The target is a RelE/ParE family toxin from a type II toxin-antitoxin system of Paraburkholderia, possibly a single domain of the protein.

Target sequence: MNAKVIVANKAMADLGAIWKGVTKYHDDASAYRTINALLDEAERLGQETTQRLGEQVDGFDGPPAREIYRWVCLAGRYELHYEVLPAYAMQPATVAILRASHARKDR

The site spans a strand, Lys4 to Val7, and helical surface from Met12 to Glu43. The binder is a nanobody, numbered sequentially along its chain.

Starting nanobody: QVQLVESGGGLVQVGGSLRLSCVVSGSVFENYFIGWYRQAPGKRREMVADIFFNGLTFYAGSVKGRFTISRDNAKKTSYLQMNNVKPEDTGVYYCRLRDGDKYWGQGTQVTVSS

Predicted complex (target, then binder):
């Protein structure tokens, strides 16, 4: 059962910033492809029902406890942070895209 | 449930202008892409223009400079202004909304006559 996928306002702003950045350093066609590819990855996150893609991360410690994941995608150039809100009754789970950014190298 | 209804298609002479409209119901229109695609007989459906929720746009090379996409979030409507139309612009024009999923309208016919 696929989860419903939503993109939070802050992640939408992040996507806008990525679009502008890729346009500046490359071109608008590259930016358009990049944003659509990131949205394709977001959709893919909603298709996974048994194992969550990416790694569970700390750093969102507010009450109540939250289940946040970091998904590195697009050949390692970008990452999505998303939260899984569990299914209840007959409603599917929800995948909320919280942030989108260039991926940082592990150090 | 999301529904998209295109209008404004019809017959237009080469070099003329036409404005297409797409009214969206049942979704949060302002947060995602709404775009226009077209399909000529015997060809694949192709992107014409797309507009992001924050107003950033992208155009197919064949229409850039001649077509303008816009959106009115208060009316939940997208517009495609087609100027200086050419015979190759003939086809069925579809509105598409991307909102975590992809939604399509029924299409509106545009025919460019010489």
């Amino acid at each position: 059962m696929n989860a419903k996928v939503i993109v939070a306002n802050k992640a939408m702003a992040d996507l806008g910033a990525i679009w502008k950045g890729v346009t500046k350093y490359h071109d608008d066609a590259s930016a358009y492809r990049t944003i659509n590819a990131l949205l394709d990855e977001a959709e893919r996150l909603g298709q996974e029902t048994t194992q969550r893609l990416g790694e569970q991360v700390d750093g969102f410690d507010g009450p109540p406890a939250r289940e946040i994941y970091r998904w590195v995608c697009l050949a390692g150039r970008y990452e999505l942070h998303y939260e899984v809100l569990p299914a209840y009754a007959m409603q599917p789970a929800t995948v909320a895209i919280l942030r989108a950014s260039h991926a940082r190298k592990d150090r | 449930q999301v529904q998209l209804v295109e209008s404004g298609g019809g017959l237009v002479q080469v070099g003329g202008s036409l404005r297409l409209s797409c009214v969206v119901s049942g979704s949060v229109f302002e947060n995602y892409f709404i775009g226009w695609y077209r399909q000529a007989p015997g060809k694949r459906r192709e992107m014409v223009a797309d507009i992001f929720f924050n107003g950033l746009t992208f155009y197919a090379g064949s229409v850039k400079g001649r077509f303008t996409i816009s959106r009115d979030n208060a009316k939940k409507t997208s517009y495609l202004q087609m100027n200086n139309v050419k015979p190759e612009d003939t086809g069925v024009y579809y509105c598409r909304l991307r909102d975590g999923d992809k939604y399509w309208g029924q299409g509106t016919q545009v025919t460019v006559s010489s």

All structures and outcomes here come from computation, not experiment. Each candidate is made from, and compared with, the best design so far, called the parent.

The first candidate is Tyr32Ile + Phe58Val. In CDR1, the binder's Tyr32 hydrogen-bonds to the backbone of target Val7 and contacts Met12; in CDR2, Phe58 lies against target Trp19, Asp28, Ala29 and Tyr32. Carrying both changes, the binder is predicted to bind better than the parent. Ile32 gives up the hydrogen bond but adds target Leu39, while Val58 keeps Asp28 and Tyr32. Binder Lys64 loses its salt bridge to Asp28, and Arg98 its hydrogen bond to Asn36. Better nonpolar fit may outweigh these losses, though neither change is isolated. This becomes the parent.

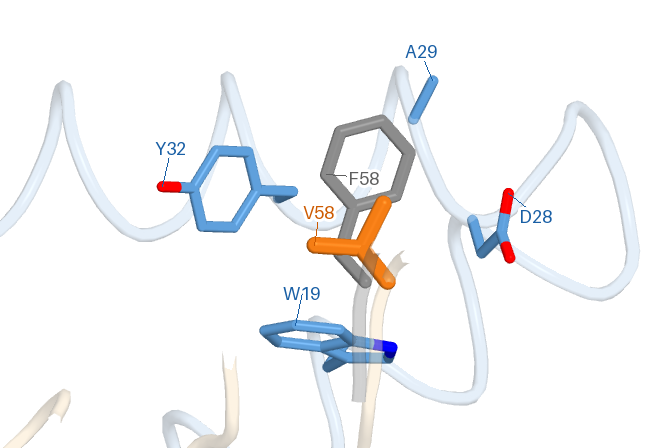
Phe58Val beside target Trp19, Asp28, Ala29 and Tyr32, with the old side chain gray, the new one orange and target residues blue. In every panel, a dashed line is a polar contact in that particular model; the description keeps to bonds found in a majority of the models.

Next is Val58Pro + Arg98Gly. Val58 touches target Asp28 and Tyr32. Arg98, in CDR3, forms salt bridges with target Asp40 and Glu43, rests against Leu39 and hydrogen-bonds to its backbone. The variant is predicted to bind far worse. No reliable placement emerges. Glycine removes the charge pairing and proline may distort the backbone, so either could be responsible.

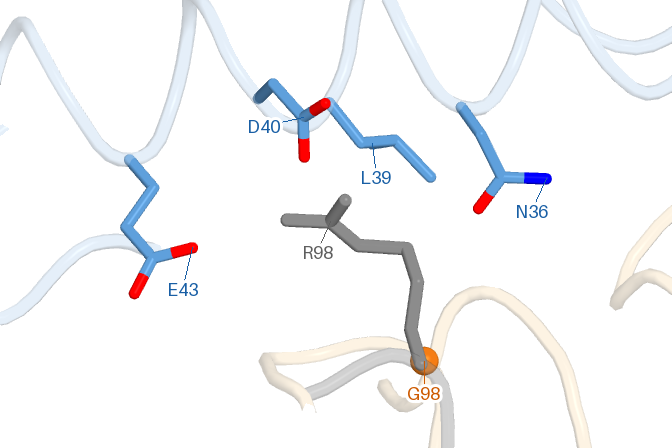
Arg98Gly, overlaid on the parent's pose, near target Asn36, Leu39, Asp40 and Glu43.

Phe52Ile + Val58Leu alters two CDR2 residues: Phe52, seated against target Leu15, Gly16, Trp19 and Ile35, and Val58, beside Asp28 and Tyr32. In silico, affinity declines relative to the parent. Leu58 adds Ala29, but Ile52 only grazes Trp19 and Ile35, probably because it is too small to cover this hydrophobic patch.

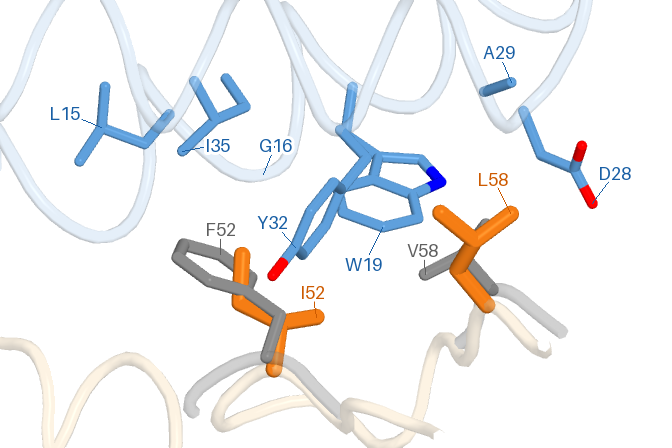
Phe52Ile + Val58Leu among target Leu15, Trp19, Asp28, Tyr32 and Ile35.

Asp50Tyr + Arg98Met replaces the CDR2 aspartate that hydrogen-bonds to target Tyr32, along with the arginine bridging Asp40 and Glu43. In predicted binding, the parent has a large advantage. The complex cannot be modelled with confidence. Methionine is long but uncharged, and tyrosine may crowd the target's ring.

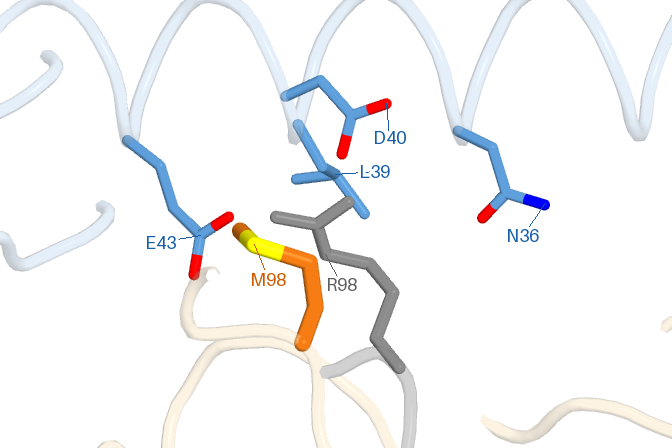
Arg98Met near target Asn36, Leu39, Asp40 and Glu43.

Ile32Leu + Arg98Ser changes the binder's contact with target Val7, Met12 and Leu39, and shortens the side chain reaching Asp40 and Glu43. With both present, the binder's hold is expected to loosen. Leu32 keeps the same partners, whereas Ser98 merely brushes Leu39. The lost salt bridges seem to outweigh new hydrogen bonds from binder Asp101 to the target's Val5 backbone and from Tyr103 to Lys4.

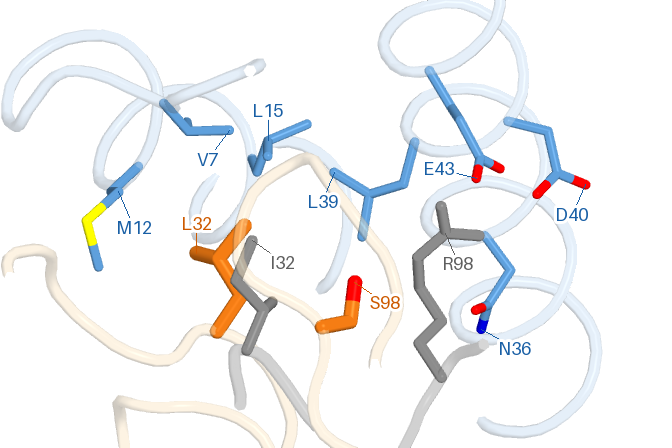
Ile32Leu + Arg98Ser with target Val7, Met12, Leu39, Asp40 and Glu43.

Ile32Tyr + Phe33Leu restores the original tyrosine in place of the isoleucine touching target Val7, Met12 and Leu39, and shrinks its neighbor, which spans target Trp19, Tyr32, Ile35 and Leu39. Predicted affinity is compromised. The binder's Tyr32 now just skims Met12, and Leu33 retains only Trp19. Although Arg98 regains its bond to Asn36, thinner hydrophobic packing under CDR1 likely dominates.

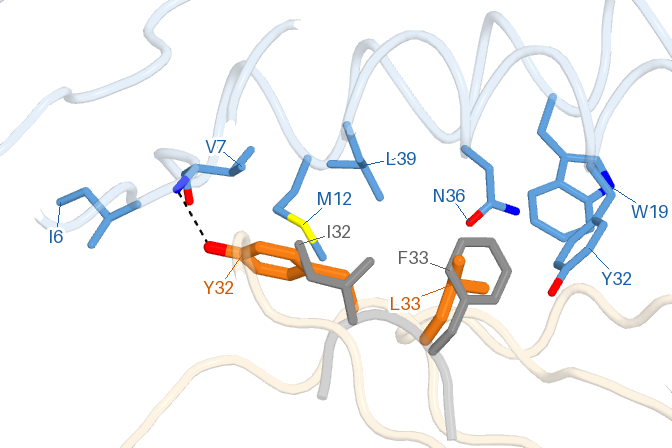
Ile32Tyr + Phe33Leu facing target Val7, Met12, Trp19, Tyr32 and Leu39.

Leu56Asp + Arg98Phe changes a CDR2 leucine lying on target Trp19 and Lys20, and the arginine paired with Asp40 and Glu43. With these changes, the binder is predicted to bind far worse than the parent. Its position on the target becomes uncertain. A phenyl ring offers the acidic residues no charge partner, a plausible cause, though the aspartate's share is unresolved here.

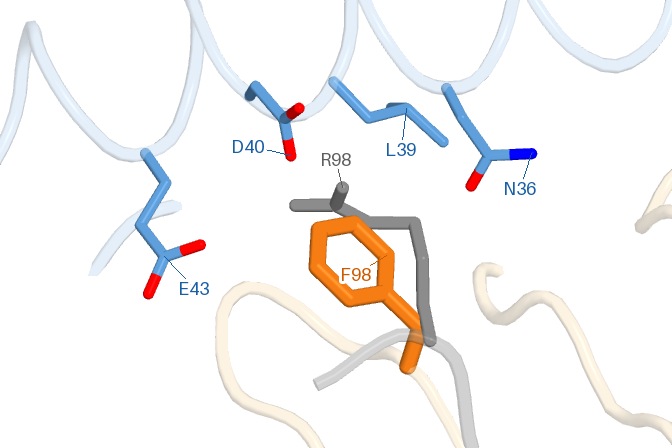
Arg98Phe, overlaid on the parent's pose, near target Leu39, Asp40 and Glu43.

Asp50Phe + Val58Leu alters two residues touching target Tyr32, the first through a hydrogen bond. This variant is computed to bind much worse, and no dependable pose is found. Leu58 was accommodated in an earlier complex, so suspicion falls on Phe50, which adds bulk and cannot accept the tyrosine's hydrogen bond.

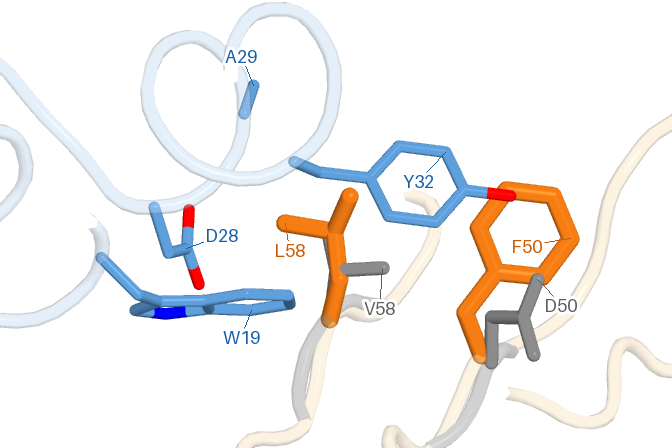
Asp50Phe + Val58Leu, overlaid on the parent's pose, beside target Trp19, Asp28, Ala29 and Tyr32.

Phe29Tyr + Phe52Gln changes a CDR1 residue without steady target contact and the ring covering target Leu15, Gly16, Trp19 and Ile35. Modelled affinity falls steeply relative to the parent. Tyr29 also makes no lasting contact, and Gln52 only brushes Gly16 and Trp19. A polar amide probably suits this greasy patch poorly.

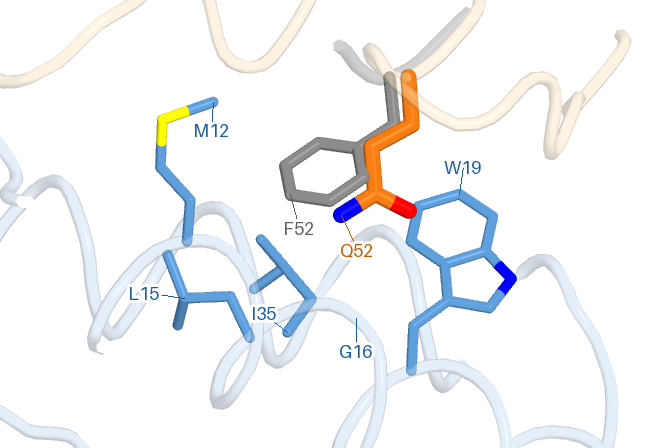
Phe52Gln against target Met12, Leu15, Gly16, Trp19 and Ile35.

Asn54Val + Arg98Thr replaces a CDR2 residue grazing target Gly16 and the arginine engaging Leu39, Asp40 and Glu43. The predicted advantage goes to the parent. Val54 lightly touches Met12 and Gly16, while Thr98 has no steady partner. Binder Leu56 gains target Gly16, Lys64 pairs with Asp28 and Arg96 bonds to Tyr32, but these apparently cannot replace the arginine's contacts.

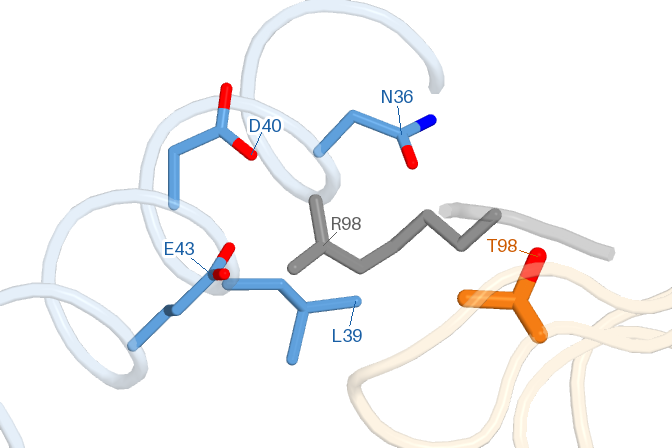
Arg98Thr near target Asn36, Leu39, Asp40 and Glu43.

Leu56Asp + Thr57Ala changes the leucine on target Trp19 and Lys20 and a neighbor that skims Trp19 and Asp28. The binder's grip is expected to stay about the same. Asp56 still lies against Trp19, now hydrogen-bonds to it and forms a salt bridge with Lys20; Ala57 grazes Asp28. Polar bonds seem to substitute for leucine's packing, which points to Arg98Phe as the trouble in the earlier pairing.

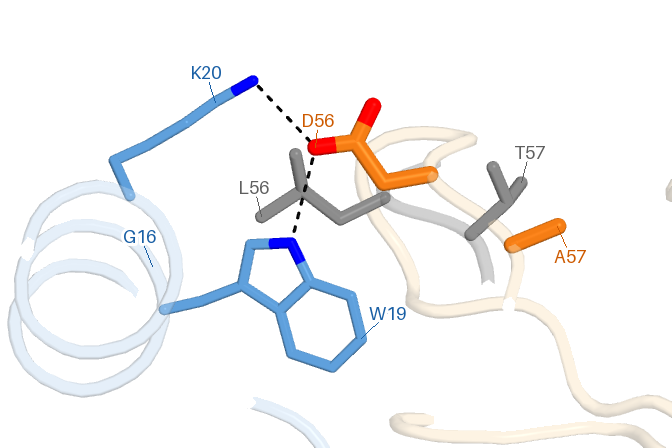
Leu56Asp + Thr57Ala beside target Gly16, Trp19 and Lys20.

Arg98Lys + Asp99Ile swaps the base bridging target Asp40 and Glu43 for another, and replaces a CDR3 neighbor with no steady contact. Predicted affinity is reduced. Lys98 keeps Asp40 and the Leu39 side chain but loses Glu43 and the backbone hydrogen bond; Ile99 brushes Val5 and Val7. Charge alone seems insufficient, as arginine's broad guanidinium group can serve more partners at once.

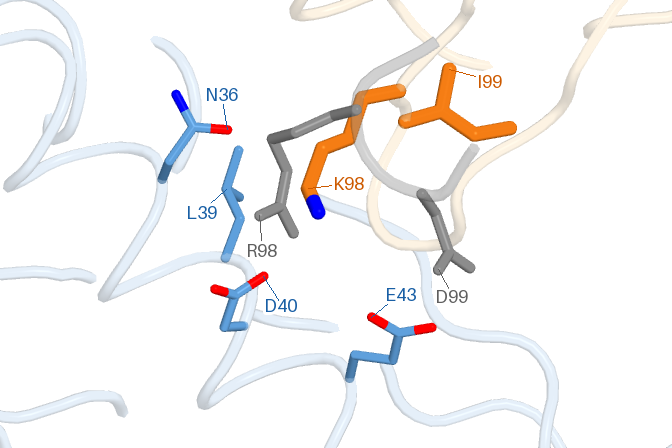
Arg98Lys + Asp99Ile near target Leu39, Asp40 and Glu43, with the parent overlaid on the new pose.

Leu56Phe + Thr57Val revisits the leucine on target Trp19 and Lys20 and the threonine skimming Trp19 and Asp28. Carrying these, the binder is predicted to bind like the parent. Both new residues keep their predecessors' partners, while binder Val58 loses Asp28. The extra nonpolar surface appears to find little more to cover.

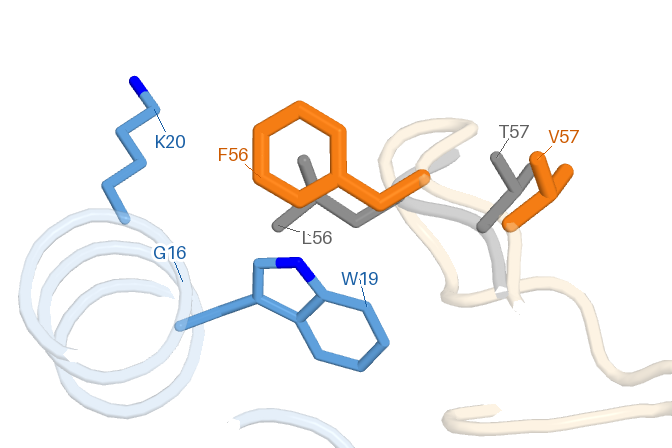
Leu56Phe + Thr57Val beside target Gly16, Trp19 and Lys20.

Asp50Val + Phe52Trp removes the hydrogen bond to target Tyr32 and enlarges the ring against Leu15, Gly16, Trp19 and Ile35. The variant is predicted to bind far worse, with no trustworthy placement. Valine cannot replace the polar bond, and tryptophan may overfill the patch; their effects cannot be separated.

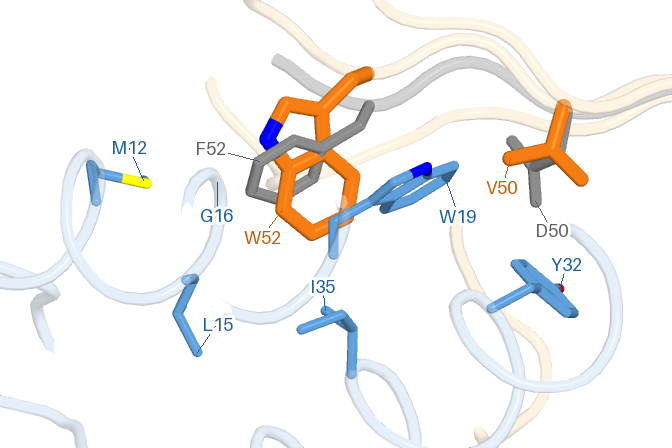
Asp50Val + Phe52Trp among target Leu15, Gly16, Trp19, Tyr32 and Ile35.

Arg98Trp + Asp99Gly replaces the partner of target Asp40 and Glu43 and the unengaged aspartate beside it. In silico, affinity drops sharply from the parent's. No convincing complex results. Tryptophan cannot form the salt bridges, and glycine may also make CDR3 floppier.

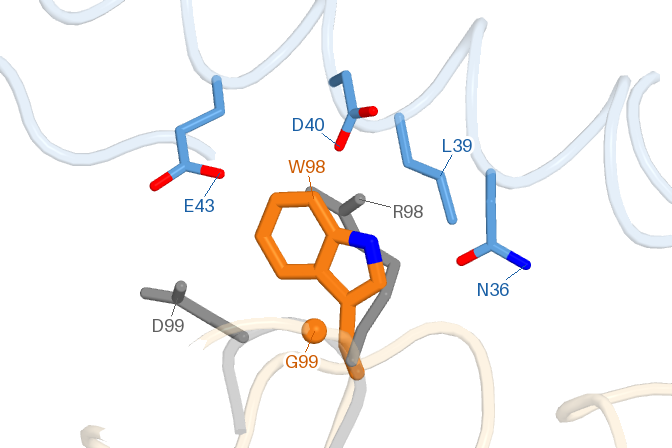
Arg98Trp + Asp99Gly, overlaid on the parent's pose, near target Leu39, Asp40 and Glu43.

Asp99Thr + Asp101Arg changes two CDR3 aspartates, neither in steady contact with the target. In predicted binding, the advantage goes to the variant. Thr99 grazes target Leu39 and Arg101 grazes Glu43, while binder Glu30 now meets Ile6 and Val7 and hydrogen-bonds to the Val7 backbone. The direct contacts are light, so a more positive loop facing acidic Asp40 and Glu43 may explain the gain. The pair is carried forward in the new parent.

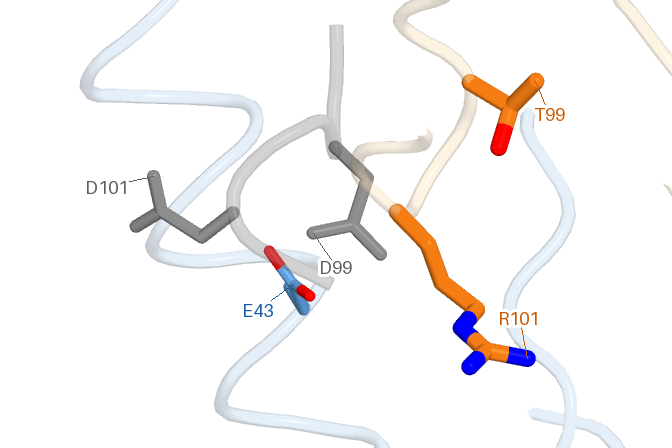
Asp99Thr + Asp101Arg near target Glu43, with the previous parent overlaid on the new pose.

Glu30Asn + Ile32Leu changes the CDR1 glutamate contacting target Ile6, Val7 and Met12, and the isoleucine on Val7, Met12 and Leu39. The binder's hold is expected to remain similar. Asn30 keeps Met12 and the Val7 backbone bond, and Leu32 keeps isoleucine's partners, although binder Phe29 loses Lys4 and Phe52 loses Gly16. The main interactions seem preserved, and the parent stays.

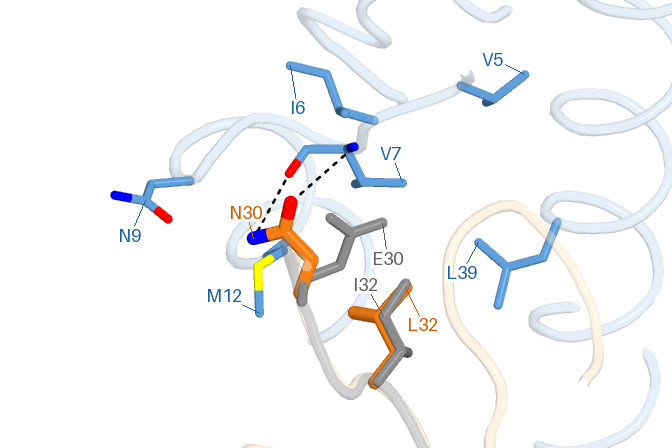
Glu30Asn + Ile32Leu beside target Ile6, Val7, Met12 and Leu39.

The best design overall carries Tyr32Ile + Phe58Val + Asp99Thr + Asp101Arg. It is predicted to bind better than the start, with a confidently modelled interface.

Final nanobody: QVQLVESGGGLVQVGGSLRLSCVVSGSVFENIFIGWYRQAPGKRREMVADIFFNGLTVYAGSVKGRFTISRDNAKKTSYLQMNNVKPEDTGVYYCRLRTGRKYWGQGTQVTVSS

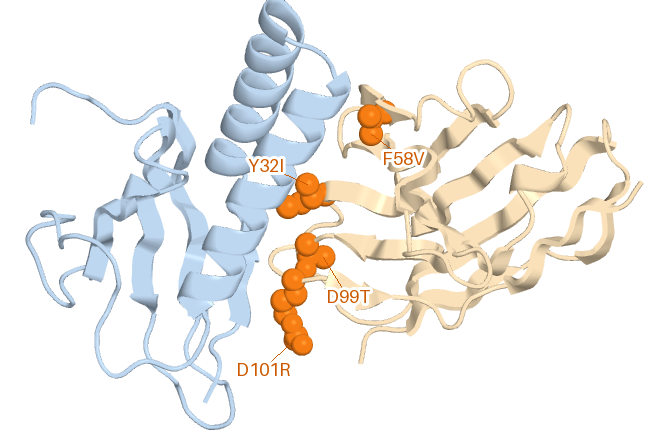
The whole final complex, with the target pale blue, the binder pale orange and side chains that differ from the start as orange spheres.

For this target, the predictions favor a hydrophobic center with well-matched polar partners around it. Binder Phe33 and Phe52 cover the patch around target Trp19 and Ile35, and isoleucine or leucine at binder position 32 fits Val7, Met12 and Leu39. Binder Asp50 supplies a small hydrogen-bond acceptor for target Tyr32, with compact Val58 alongside. Arg98 reaches target Asp40 and Glu43, joined in the final model by binder Lys102, and a less acidic CDR3 is favored. Binder positions 56 and 57 tolerate varied chemistry, and position 30 accepts either glutamate or asparagine against the target's strand. The predictions argue against replacing Arg98, even with lysine, putting hydrophobic residues at 50, or exchanging Phe33 or Phe52, though each of these was tried only alongside another change.